User: How does an antibody grip a patch of beta strands where exposed aromatic and aliphatic side chains lie among lysines and backbone groups that need polar partners? The target is human beta-nerve growth factor, and the binder is an antibody Fv.

Target sequence: SSSHPIFHRGEFSVCDSVSVWVGDKTTATDIKGKEVMVLGEVNINNSVFKQYFFETKCRDPNPVDSGCRGIDSKHWNSYCTTTHTFVKALTMDGKQAAWRFIRIDTACVCVLSRKAVRRA

Starting design: VH: QVQLQQSGPRLVRPSQTLSLTCAISGDSVSGELAAWSWIRQSPSRGLEWLGRTSSFSSEINKYAVSVESRITVNPDTSRNQFTLQLNSVTPEDTALYYCARGFILAQVPLPADYWGQGTLVTVSS VL: QSALTQPASVSGSPGQSITISCTGTSSDIGGFGIVHWYQQHPDKAPKVLLYENSKRPSGVSSRFSGSKSGNTASLTISGLQAEDQADYHCQSFTTDFHVVFGGGTKLTVL

Predicted complex (target, then binder):
């Protein structure tokens, strides 16, 4: 079996991501950090539309044993982490529906921290 | 009743800027969830979405890759209208131009439910 | 930006059923899979025929139905009538929410 993914012209991803369409979201964190309920369907002009979200997250925080792919592990600790953005969605606030910005996963990025250097 | 009324020139010379205006009645250009698009149609390419603007999120304001270096779509709340500017036109920009309203729900564009009457623009010397 | 592929023309006789295909890629129809359909009569702007693959707006006949499988959406018109003679356009979205249309299909009712 192949031991390597196929990339164009010698390019490799530093972190691997997976993207999914989410049509069954029921809860989310709003821009103020509060958990809110997300309505599955929205009625607009007598037509019913489903709320869908396109989310991208990390497949694995450590694609290689040392963390992110392609990082000098002698000098750096690294790991892949999911970042977020905010989109306007119809939510429920108790008994009242309201449009709120909610957090959705949007990318996978590598985070670095410098390793401690032992002084002799 | 929502109506979109287009205006602008029918003949534009190559290398100039094509400018069209879409006046809105029965709705507000700054309305919640509303996105305002320009779409053009030619016999050879069919319908081609050019871009959209909204007042509620800059992240949904998008332009088609084919024109993104030359296009601007701007709302004008004081006149309740939005405009298309397409710079550096060539004969390939000859088309029937429509403005249209469509809502954005979360990230997903809903179908364009109101269209302007169309403006046939010819680009030639 | 990739256009969606539709047949250029389709024809049928009154009373028959016809199907118009709309084929995209894994980055639009095959990925997310929301497709809208528009009907356009000569010298008129398009109007919404179906939305979210198969849903009909108020006022659209149940003779119009839609489906999607893999990278392909289909519009089916049953009981074909003379007034169905029009252009039909499909629309979907890329994963970064650009709108893409099919090339359009001219339906002729013989």
């Amino acid at each position: 079996s192949s031991s390597h993914p196929i990339f164009h012209r010698g390019e490799f991803s530093v972190c691997d991501s997976v993207s999914v369409w989410v049509g069954d979201k029921t809860t989310a964190t709003d821009i103020k950090g509060k958990e809110v309920m997300v309505l599955g369907e929205v009625n607009i002009n007598n037509s019913v539309f489903k709320q869908y979200f396109f989310e991208t997250k990390c497949r694995d925080p450590n694609p290689v044993d040392s963390g992110c792919r392609g990082i000098d592990s002698k000098h750096w600790n690294s790991y892949c982490t999911t970042t977020h953005t905010f989109v306007k969605a119809l939510t429920m606030d108790g008994k009242q529906a309201a449009w709120r910005f909610i957090r959705i996963d949007t990318a996978c990025v590598c985070v670095l921290s410098r390793k401690a250097v032992r002084r002799a | 009743q929502v109506q979109l009324q287009q205006s602008g020139p029918r003949l534009v010379r190559p290398s100039q800027t094509l400018s069209l205006t879409c006046a809105i009645s029965g709705d507000s250009v700054s309305g919640e969830l509303a996105a305002w698009s320009w779409i053009r149609q030619s016999p050879s390419r069919g319908l081609e979405w050019l871009g959209r603007t909204s007042s509620f999120s800059s992240e949904i304001n998008k332009y088609a890759v084919s024109v993104e270096s030359r296009i601007t779509v701007n709302p004008d709340t004081s006149r309740n209208q939005f405009t298309l500017q397409l710079n550096s036109v060539t004969p390939e920009d000859t088309a029937l131009y429509y403005c249209a309203r469509g809502f954005i729900l979360a990230q997903v564009p809903l179908p364009a439910d109101y269209w302007g009457q169309g403006t046939l623009v010819t680009v030639s010397s | 930006q990739s256009a969606l592929t539709q047949p250029a023309s389709v024809s049928g006789s009154p009373g028959q059923s016809i199907t118009i295909s709309c084929t995209g890629t894994s980055s639009d129809i095959g990925g997310f899979g929301i497709v809208h359909w528009y009907q356009q009569h000569p010298d008129k702007a398009p109007k919404v025929l179906l939305y979210e693959n198969s849903k009909r707006p108020s006022g659209v006949s149940s003779r119009f139905s839609g489906s999607k499988s893999g990278n392909t959406a289909s519009l089916t018109i049953s009981g074909l009538q003379a007034e169905d003679q029009a252009d039909y356009h499909c629309q979907s979205f890329t994963t970064d929410f650009h709108v893409v249309f099919g090339g359009g299909t001219k339906l002729t009712v013989l």

Expert: It has to cover the greasy surface while satisfying those polar groups. All structures and outcomes here are computed, not measured, with each swap's effect inferred from how a structure prediction model rates the interface. Binder residues are marked VH or VL, the rest are the target's, and numbering runs sequentially along each chain.

User: What happens with VL Phe32 to Asn?

Expert: The phenylalanine rests against target Trp21 and Tyr52. The swap is expected to help, and this becomes the best design so far. Asparagine keeps only the Trp21 contact, and VL Phe93 now reaches that ring too, perhaps because the smaller residue leaves room.

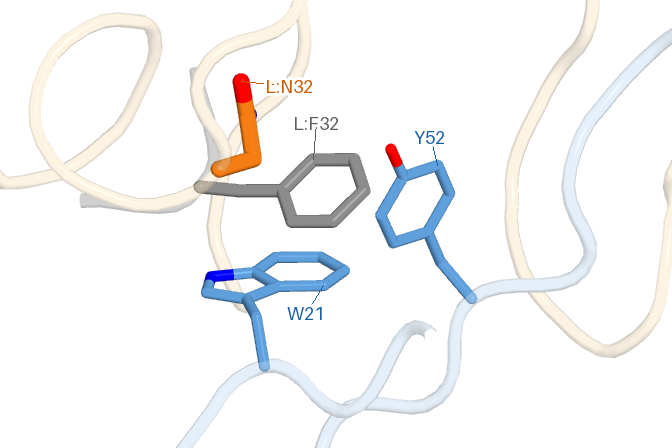
VL Phe32 to Asn beside Trp21 and Tyr52, with the old side chain gray, the new one orange and target residues blue. In every panel, a dashed line is a polar contact in that particular model; the text follows the consensus of the predictions, so the two can differ.

User: And VH Phe103 to Tyr with VL Asn53 to Val?

Expert: VH Phe103 lies against Ile44, while VL Asn53 has no lasting contact. The prediction hardly moves, so neither swap is kept. Tyrosine still meets Ile44 and valine stays off the target, which suggests the extra hydroxyl is tolerated.

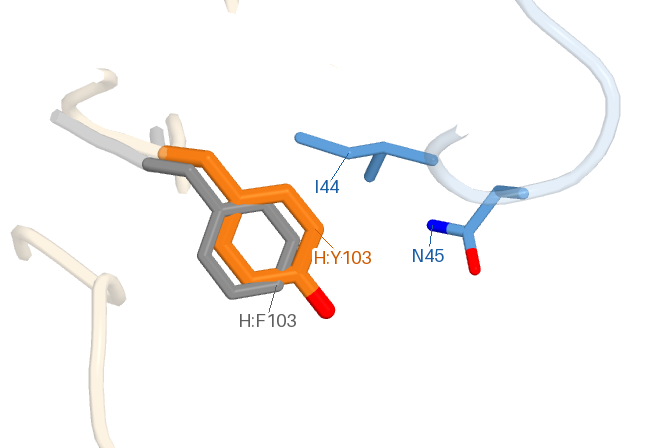
VH Phe103 to Tyr near target Ile44 and Asn45.

User: What about VH Glu32 to Asp, VH Ala106 to Glu, VH Leu110 to Trp and VL Tyr51 to Gln?

Expert: VH Glu32 forms a salt bridge with Lys88, and VH Ala106 touches Phe53 and bonds backbone to backbone with Lys88. VH Leu110 and VL Tyr51 share Phe49, the tyrosine also meeting Ser47 and the Val48 backbone. By the model, this candidate is far less likely to bind, and it is dropped. No reliable pose emerges, so crowding from the larger residues is only a guess.

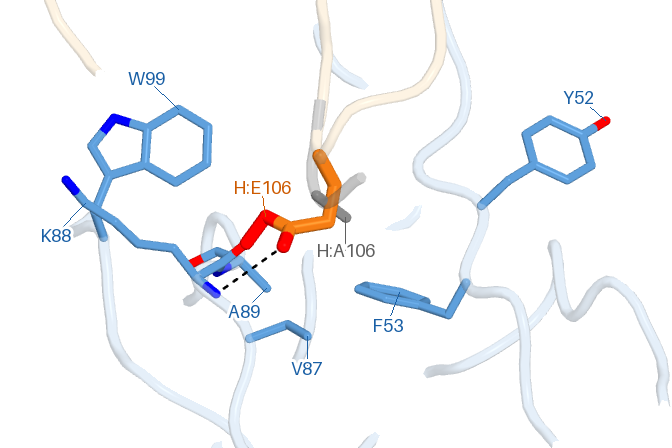
VH Ala106 to Glu among target residues including Phe53, Lys88 and Trp99.

User: Suppose we combine VH Phe103 to Gly and VL Tyr51 to Val?

Expert: The first ring covers Ile44; the second lies on Ser47 and Phe49 and hydrogen-bonds to the Val48 backbone. The pair is expected to hurt and is set aside. Glycine loses Ile44, valine keeps only Phe49, and the Lys88 salt bridge disappears. Losing either ring could be responsible.

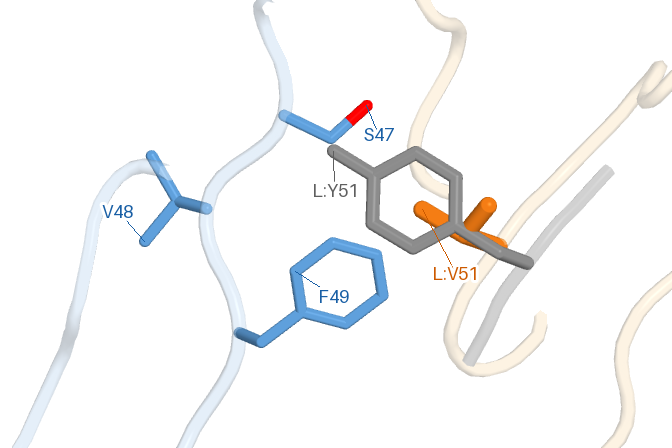
VL Tyr51 to Val beside target Ser47, Val48 and Phe49.

User: How about VH Phe103 to Val, VH Leu105 to His, VL Gly31 to Leu and VL Ile34 to Met?

Expert: VH Phe103 touches Ile44, and VH Leu105 nestles among Val42, Phe49, Gln51 and Trp99. VL Gly31 grazes Trp21, and VL Ile34 meets Tyr52. Binding becomes much less likely in the model, so nothing carries forward. The binder's placement is uncertain. A polar histidine may suit the leucine's greasy surroundings poorly, but that swap isn't isolated.

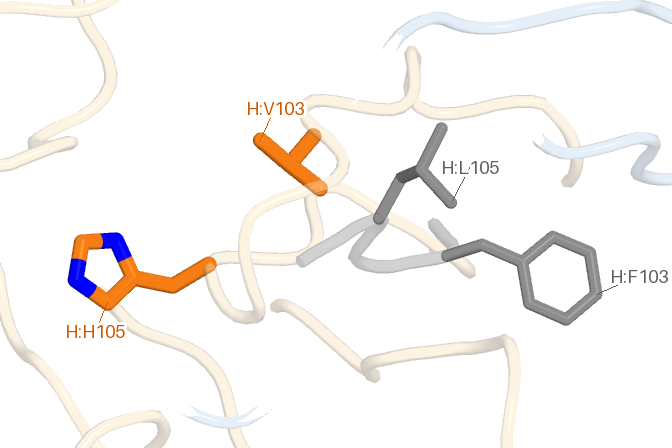
VH Leu105 to His and VH Phe103 to Val, with the old binder laid onto the new pose.

User: What does VH Leu105 to Trp do alone?

Expert: This CDR-H3 leucine contacts Val42, Phe49, Gln51 and Trp99. Replacing it is expected to hurt badly, so leucine stays. There is no dependable pose to inspect, but tryptophan is probably too large for the space.

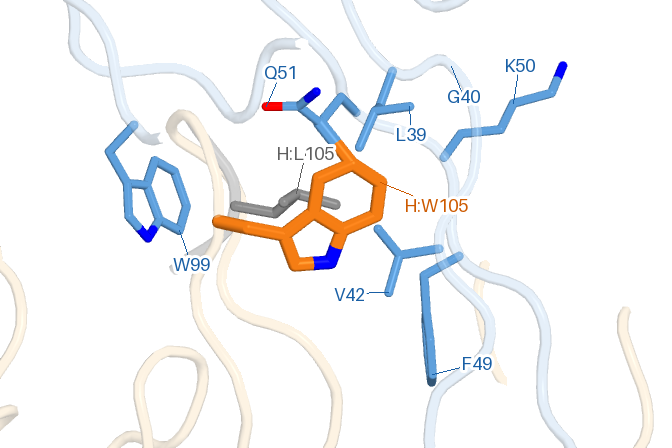
VH Leu105 to Trp among target residues including Val42, Phe49, Gln51 and Trp99.

User: And VH Leu33 to Ile with VH Phe103 to His?

Expert: They touch Trp99 and Ile44, respectively. The model finds this candidate slightly more likely to bind, making it the best design so far. Isoleucine reaches Lys88 as well as Trp99, histidine keeps Ile44, and VH Glu32 adds a backbone hydrogen bond to Lys88. A closer fit of CDR-H1 may explain the small gain, though neither swap can claim it alone.

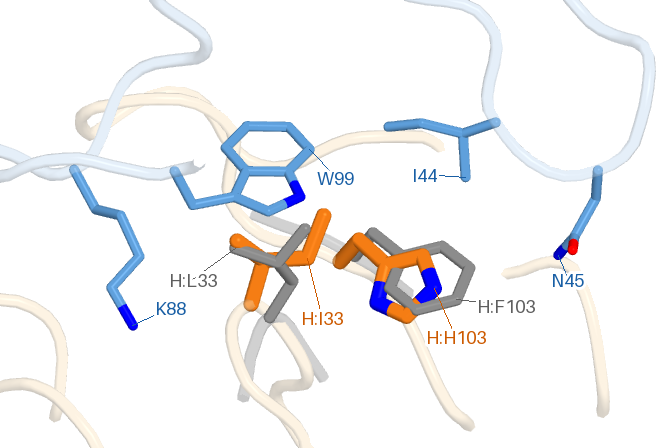
VH Leu33 to Ile and VH Phe103 to His with target Ile44, Asn45, Lys88 and Trp99.

User: What of VH Glu32 to Tyr, VH Phe56 to Tyr, VH Gln107 to Met and VL Glu52 to Phe?

Expert: VH Glu32 engages Lys88 and Trp99, VH Phe56 leans on Lys88, and VH Gln107 touches Val87. VL Glu52 meets Phe49 and hydrogen-bonds to the Lys50 backbone. The set is expected to hurt greatly and is discarded. The model cannot settle on a pose; losing the glutamates' polar bonds is one possible cause.

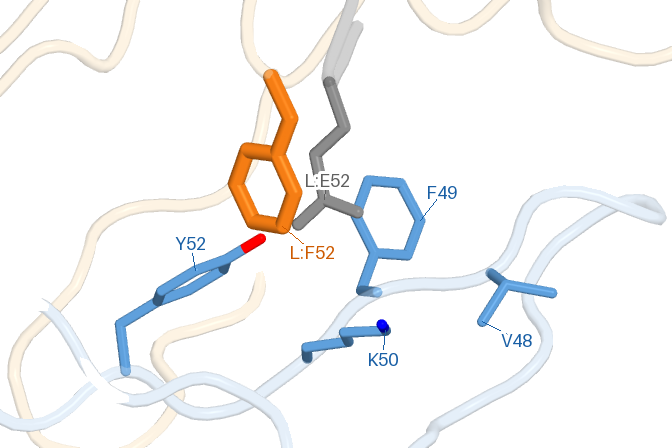
VL Glu52 to Phe near target Val48, Phe49, Lys50 and Tyr52.

User: And just VH Glu32 to Leu?

Expert: The glutamate pairs with Lys88 and touches Trp99. With leucine, the design is less likely to bind, by the model, so glutamate remains. Leucine retains Trp99 but loses every contact with Lys88, suggesting that an acid suits this spot beside a positive charge.

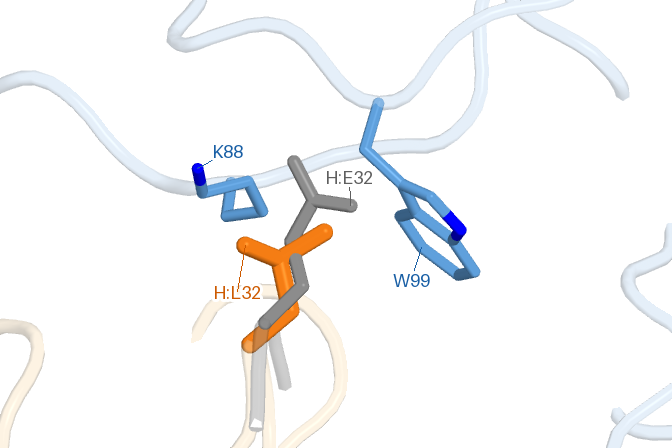
VH Glu32 to Leu beside target Lys88 and Trp99.

User: What about VH Ser55 to Phe with VL Pro57 to Ala?

Expert: Neither has a steady partner on the target. The predicted effect is neutral, and the pair is left behind. The new residues also stay clear, which may be why. VH Tyr114 gains a hydrogen bond to Asn45 without evident benefit.

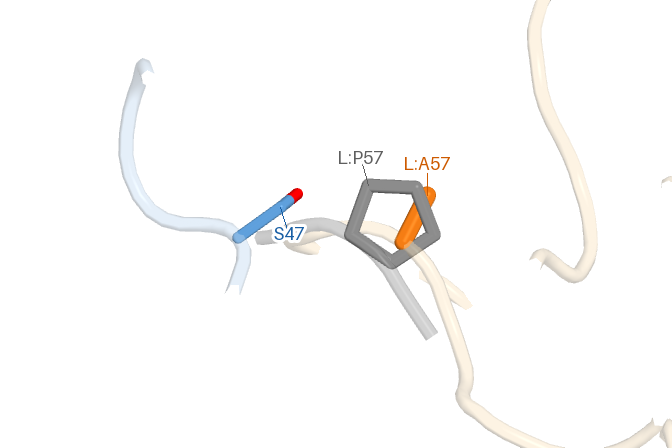
VL Pro57 to Ala near target Ser47.

User: How do VH Ile33 to Lys, VH Val108 to Gly, VL Asn32 to Ser and VL Tyr51 to Ser fare?

Expert: VH Ile33 touches Lys88 and Trp99, VH Val108 meets Tyr52, VL Asn32 meets Trp21, and VL Tyr51 spans Ser47 through Phe49. A large loss is predicted, and the candidate goes no further. Its pose is unreliable, but shrinking three contact residues and placing a positive charge near Lys88 could both contribute.

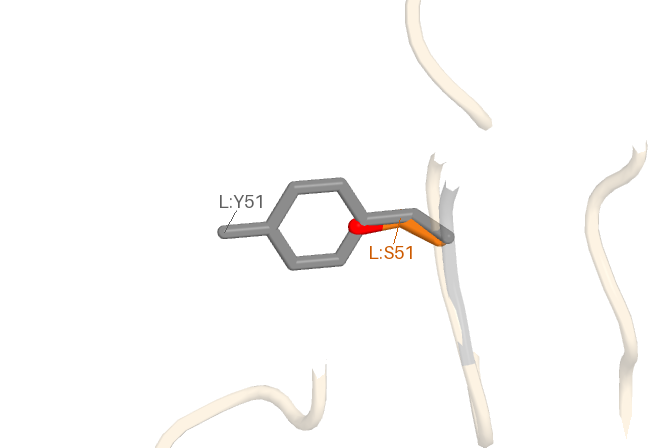
VL Tyr51 to Ser, with the old binder superimposed on the new pose.

User: What does VH His103 to Tyr change?

Expert: The histidine sits against Ile44. Binding looks about as likely as before in the model, so the swap isn't adopted. Tyrosine makes the same contact, suggesting that several kinds of ring serve here.

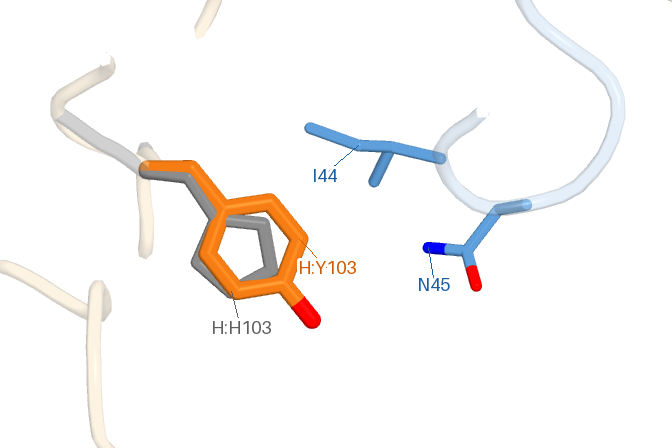
VH His103 to Tyr beside target Ile44 and Asn45.

User: What if VH His103 to Tyr comes with VH Ile60 to Ala, VH Ala112 to Pro and VL Pro57 to Ala?

Expert: Only the histidine steadily touches the target, at Ile44. Together the swaps are expected to help, and all four enter the best design so far. Tyrosine keeps Ile44 and the others remain out of contact. Elsewhere, VH Phe56 gains Trp99, VH Ala106 gains Gln51 and VH Gln107 gains Phe53, while VH Glu32 retains only its salt bridge. Proline might stiffen CDR-H3 usefully, but no single swap can be credited.

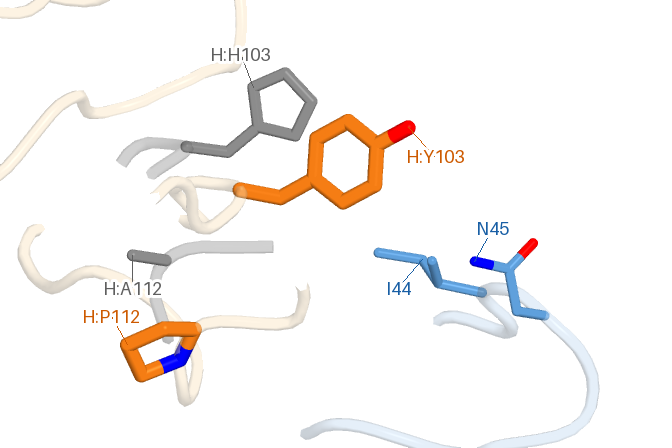
VH His103 to Tyr and VH Ala112 to Pro with target Ile44 and Asn45.

User: And VH Ser30 to Thr, VH Ser55 to Phe, VL Asn53 to Val and VL His98 to Lys?

Expert: None holds a lasting contact. The model sees little difference, and none is retained. Their replacements don't engage the target either, and contacts gained and lost elsewhere may cancel out.

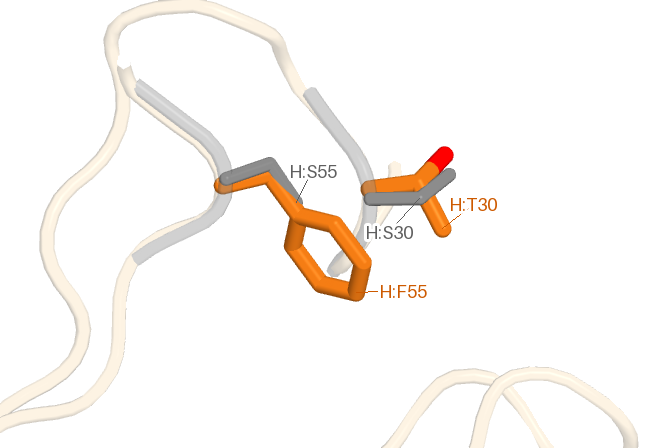
VH Ser30 to Thr and VH Ser55 to Phe in close-up.

User: What about VH Phe56 to Gly with VH Ile104 to Leu?

Expert: The phenylalanine covers Lys88 and Trp99, while the isoleucine just brushes Trp99. These swaps are expected to hurt and aren't kept. Glycine offers a backbone hydrogen bond to Lys88, leucine still only skims Trp99, and VH Glu32 loses its salt bridge. The missing ring is a plausible cause, though not isolated.

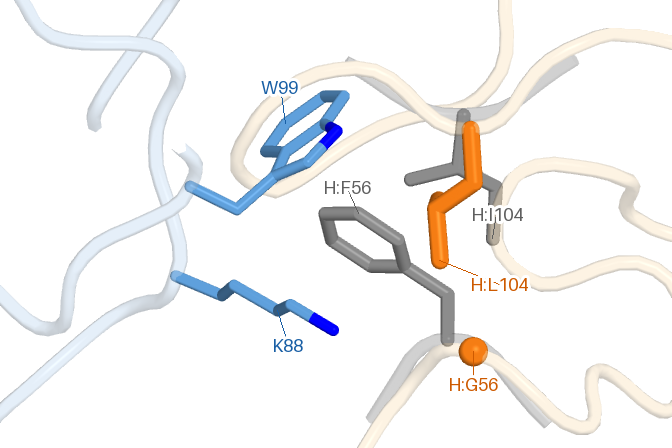
VH Phe56 to Gly and VH Ile104 to Leu near target Lys88 and Trp99.

User: How does VH Leu110 to Phe turn out?

Expert: The leucine rests on Phe49. By the model, the swap makes binding far less likely, so leucine is retained. Phenylalanine still touches Phe49, but VH Ala106 loses Gln51 and VH Gln107 loses Phe53. The bulkier ring may preserve its own contact while displacing the rest of CDR-H3.

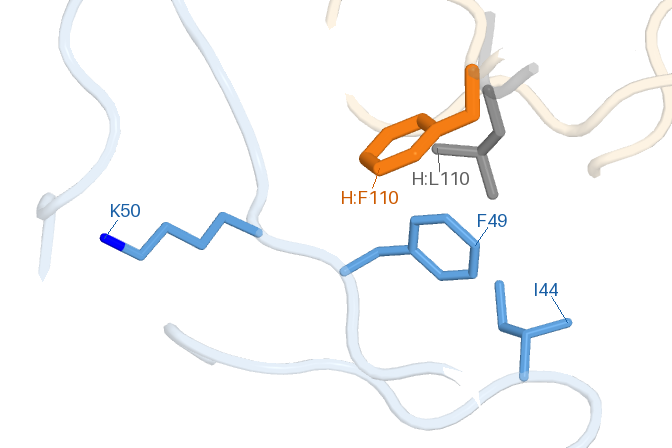
VH Leu110 to Phe with target Ile44, Phe49 and Lys50.

User: And VH Phe56 to Leu, VH Ala60 to Gly, VH Ile104 to Leu and VL Asn32 to Phe?

Expert: VH Phe56 meets Lys88 and Trp99, VH Ala60 has no steady contact, and VH Ile104 grazes Trp99. VL Asn32 touches Trp21 and now hydrogen-bonds to its backbone. This combination is expected to hurt severely and is dropped. Neither new leucine holds Trp99, and VL Phe32 regains Tyr52 but lacks the hydrogen bond. That fits the earlier preference for asparagine, although any of the swaps may contribute.

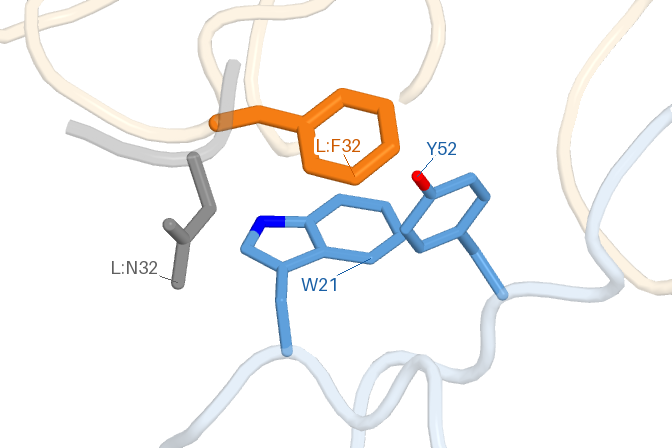
VL Asn32 to Phe beside target Trp21 and Tyr52, with the old binder laid onto the new pose.

User: What if VH Phe56 to Gly is paired with VH Leu110 to Ala?

Expert: The former contacts Lys88 and Trp99, the latter Phe49. The candidate is predicted to be less likely to bind and is passed over. Glycine scarcely reaches Lys88, alanine still meets Phe49, and the salt bridge is lost. Less hydrophobic cover at either position could explain it.

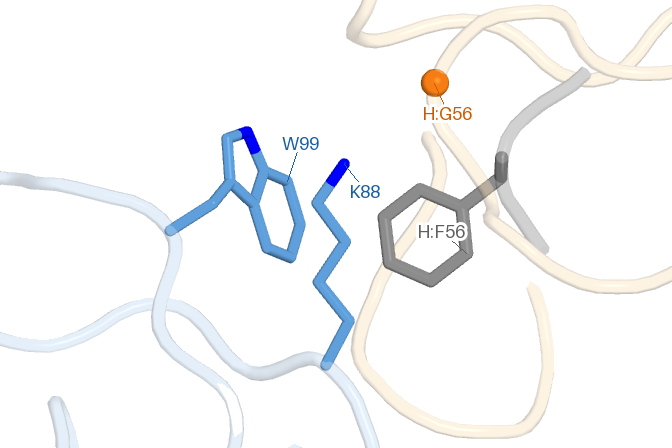
VH Phe56 to Gly beside target Lys88 and Trp99.

User: And VL Thr95 to Ser?

Expert: This CDR-L3 threonine touches Phe54. The swap is expected neither to help nor to hurt, so threonine stays. Serine keeps the contact, suggesting the methyl group is dispensable. The Lys88 salt bridge vanishes here too, so its loss alone need not worsen a prediction.

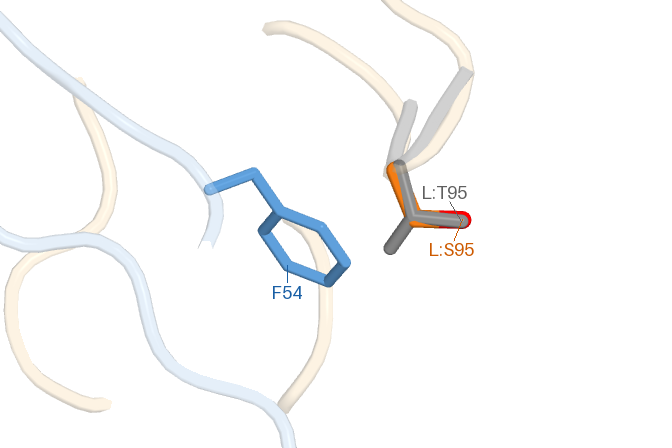
VL Thr95 to Ser beside target Phe54.

User: Which design comes out best overall?

Expert: It carries VH Leu33 to Ile, VH Ile60 to Ala, VH Phe103 to Tyr, VH Ala112 to Pro, VL Phe32 to Asn and VL Pro57 to Ala. The model is confident in its interface and finds it far more likely to bind than the start.

Its sequence: VH: QVQLQQSGPRLVRPSQTLSLTCAISGDSVSGEIAAWSWIRQSPSRGLEWLGRTSSFSSEANKYAVSVESRITVNPDTSRNQFTLQLNSVTPEDTALYYCARGYILAQVPLPPDYWGQGTLVTVSS VL: QSALTQPASVSGSPGQSITISCTGTSSDIGGNGIVHWYQQHPDKAPKVLLYENSKRASGVSSRFSGSKSGNTASLTISGLQAEDQADYHCQSFTTDFHVVFGGGTKLTVL

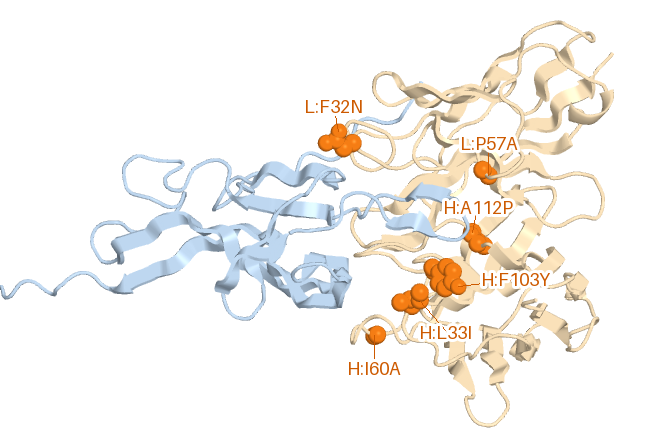
The whole final complex, with the target pale blue, the binder pale orange and side chains that differ from the start as orange spheres.

User: So what does this target want from a binder?

Expert: The predictions favor medium-sized hydrophobic residues in CDR-H3: VH Leu105 among Val42, Phe49, Gln51 and Trp99, and VH Leu110 on Phe49. Around them, they favor a ring at VH 103 against Ile44, and acidic VH Glu32, aliphatic VH Ile33 and aromatic VH Phe56 at Lys88 and Trp99. Small, polar VL Asn32 suits Trp21, alongside VL Phe93 and VL Phe97, while VL Tyr51 and VL Glu52 cover Phe49 and hydrogen-bond to the neighboring backbone.

The clearest things to avoid, by the model, are tryptophan at VH 105, phenylalanine at VH 110 or VL 32, and leucine at VH 32. Removing the rings at VH 56, VH 103 or VL 51 also looks unfavorable, though that evidence comes only from combined swaps.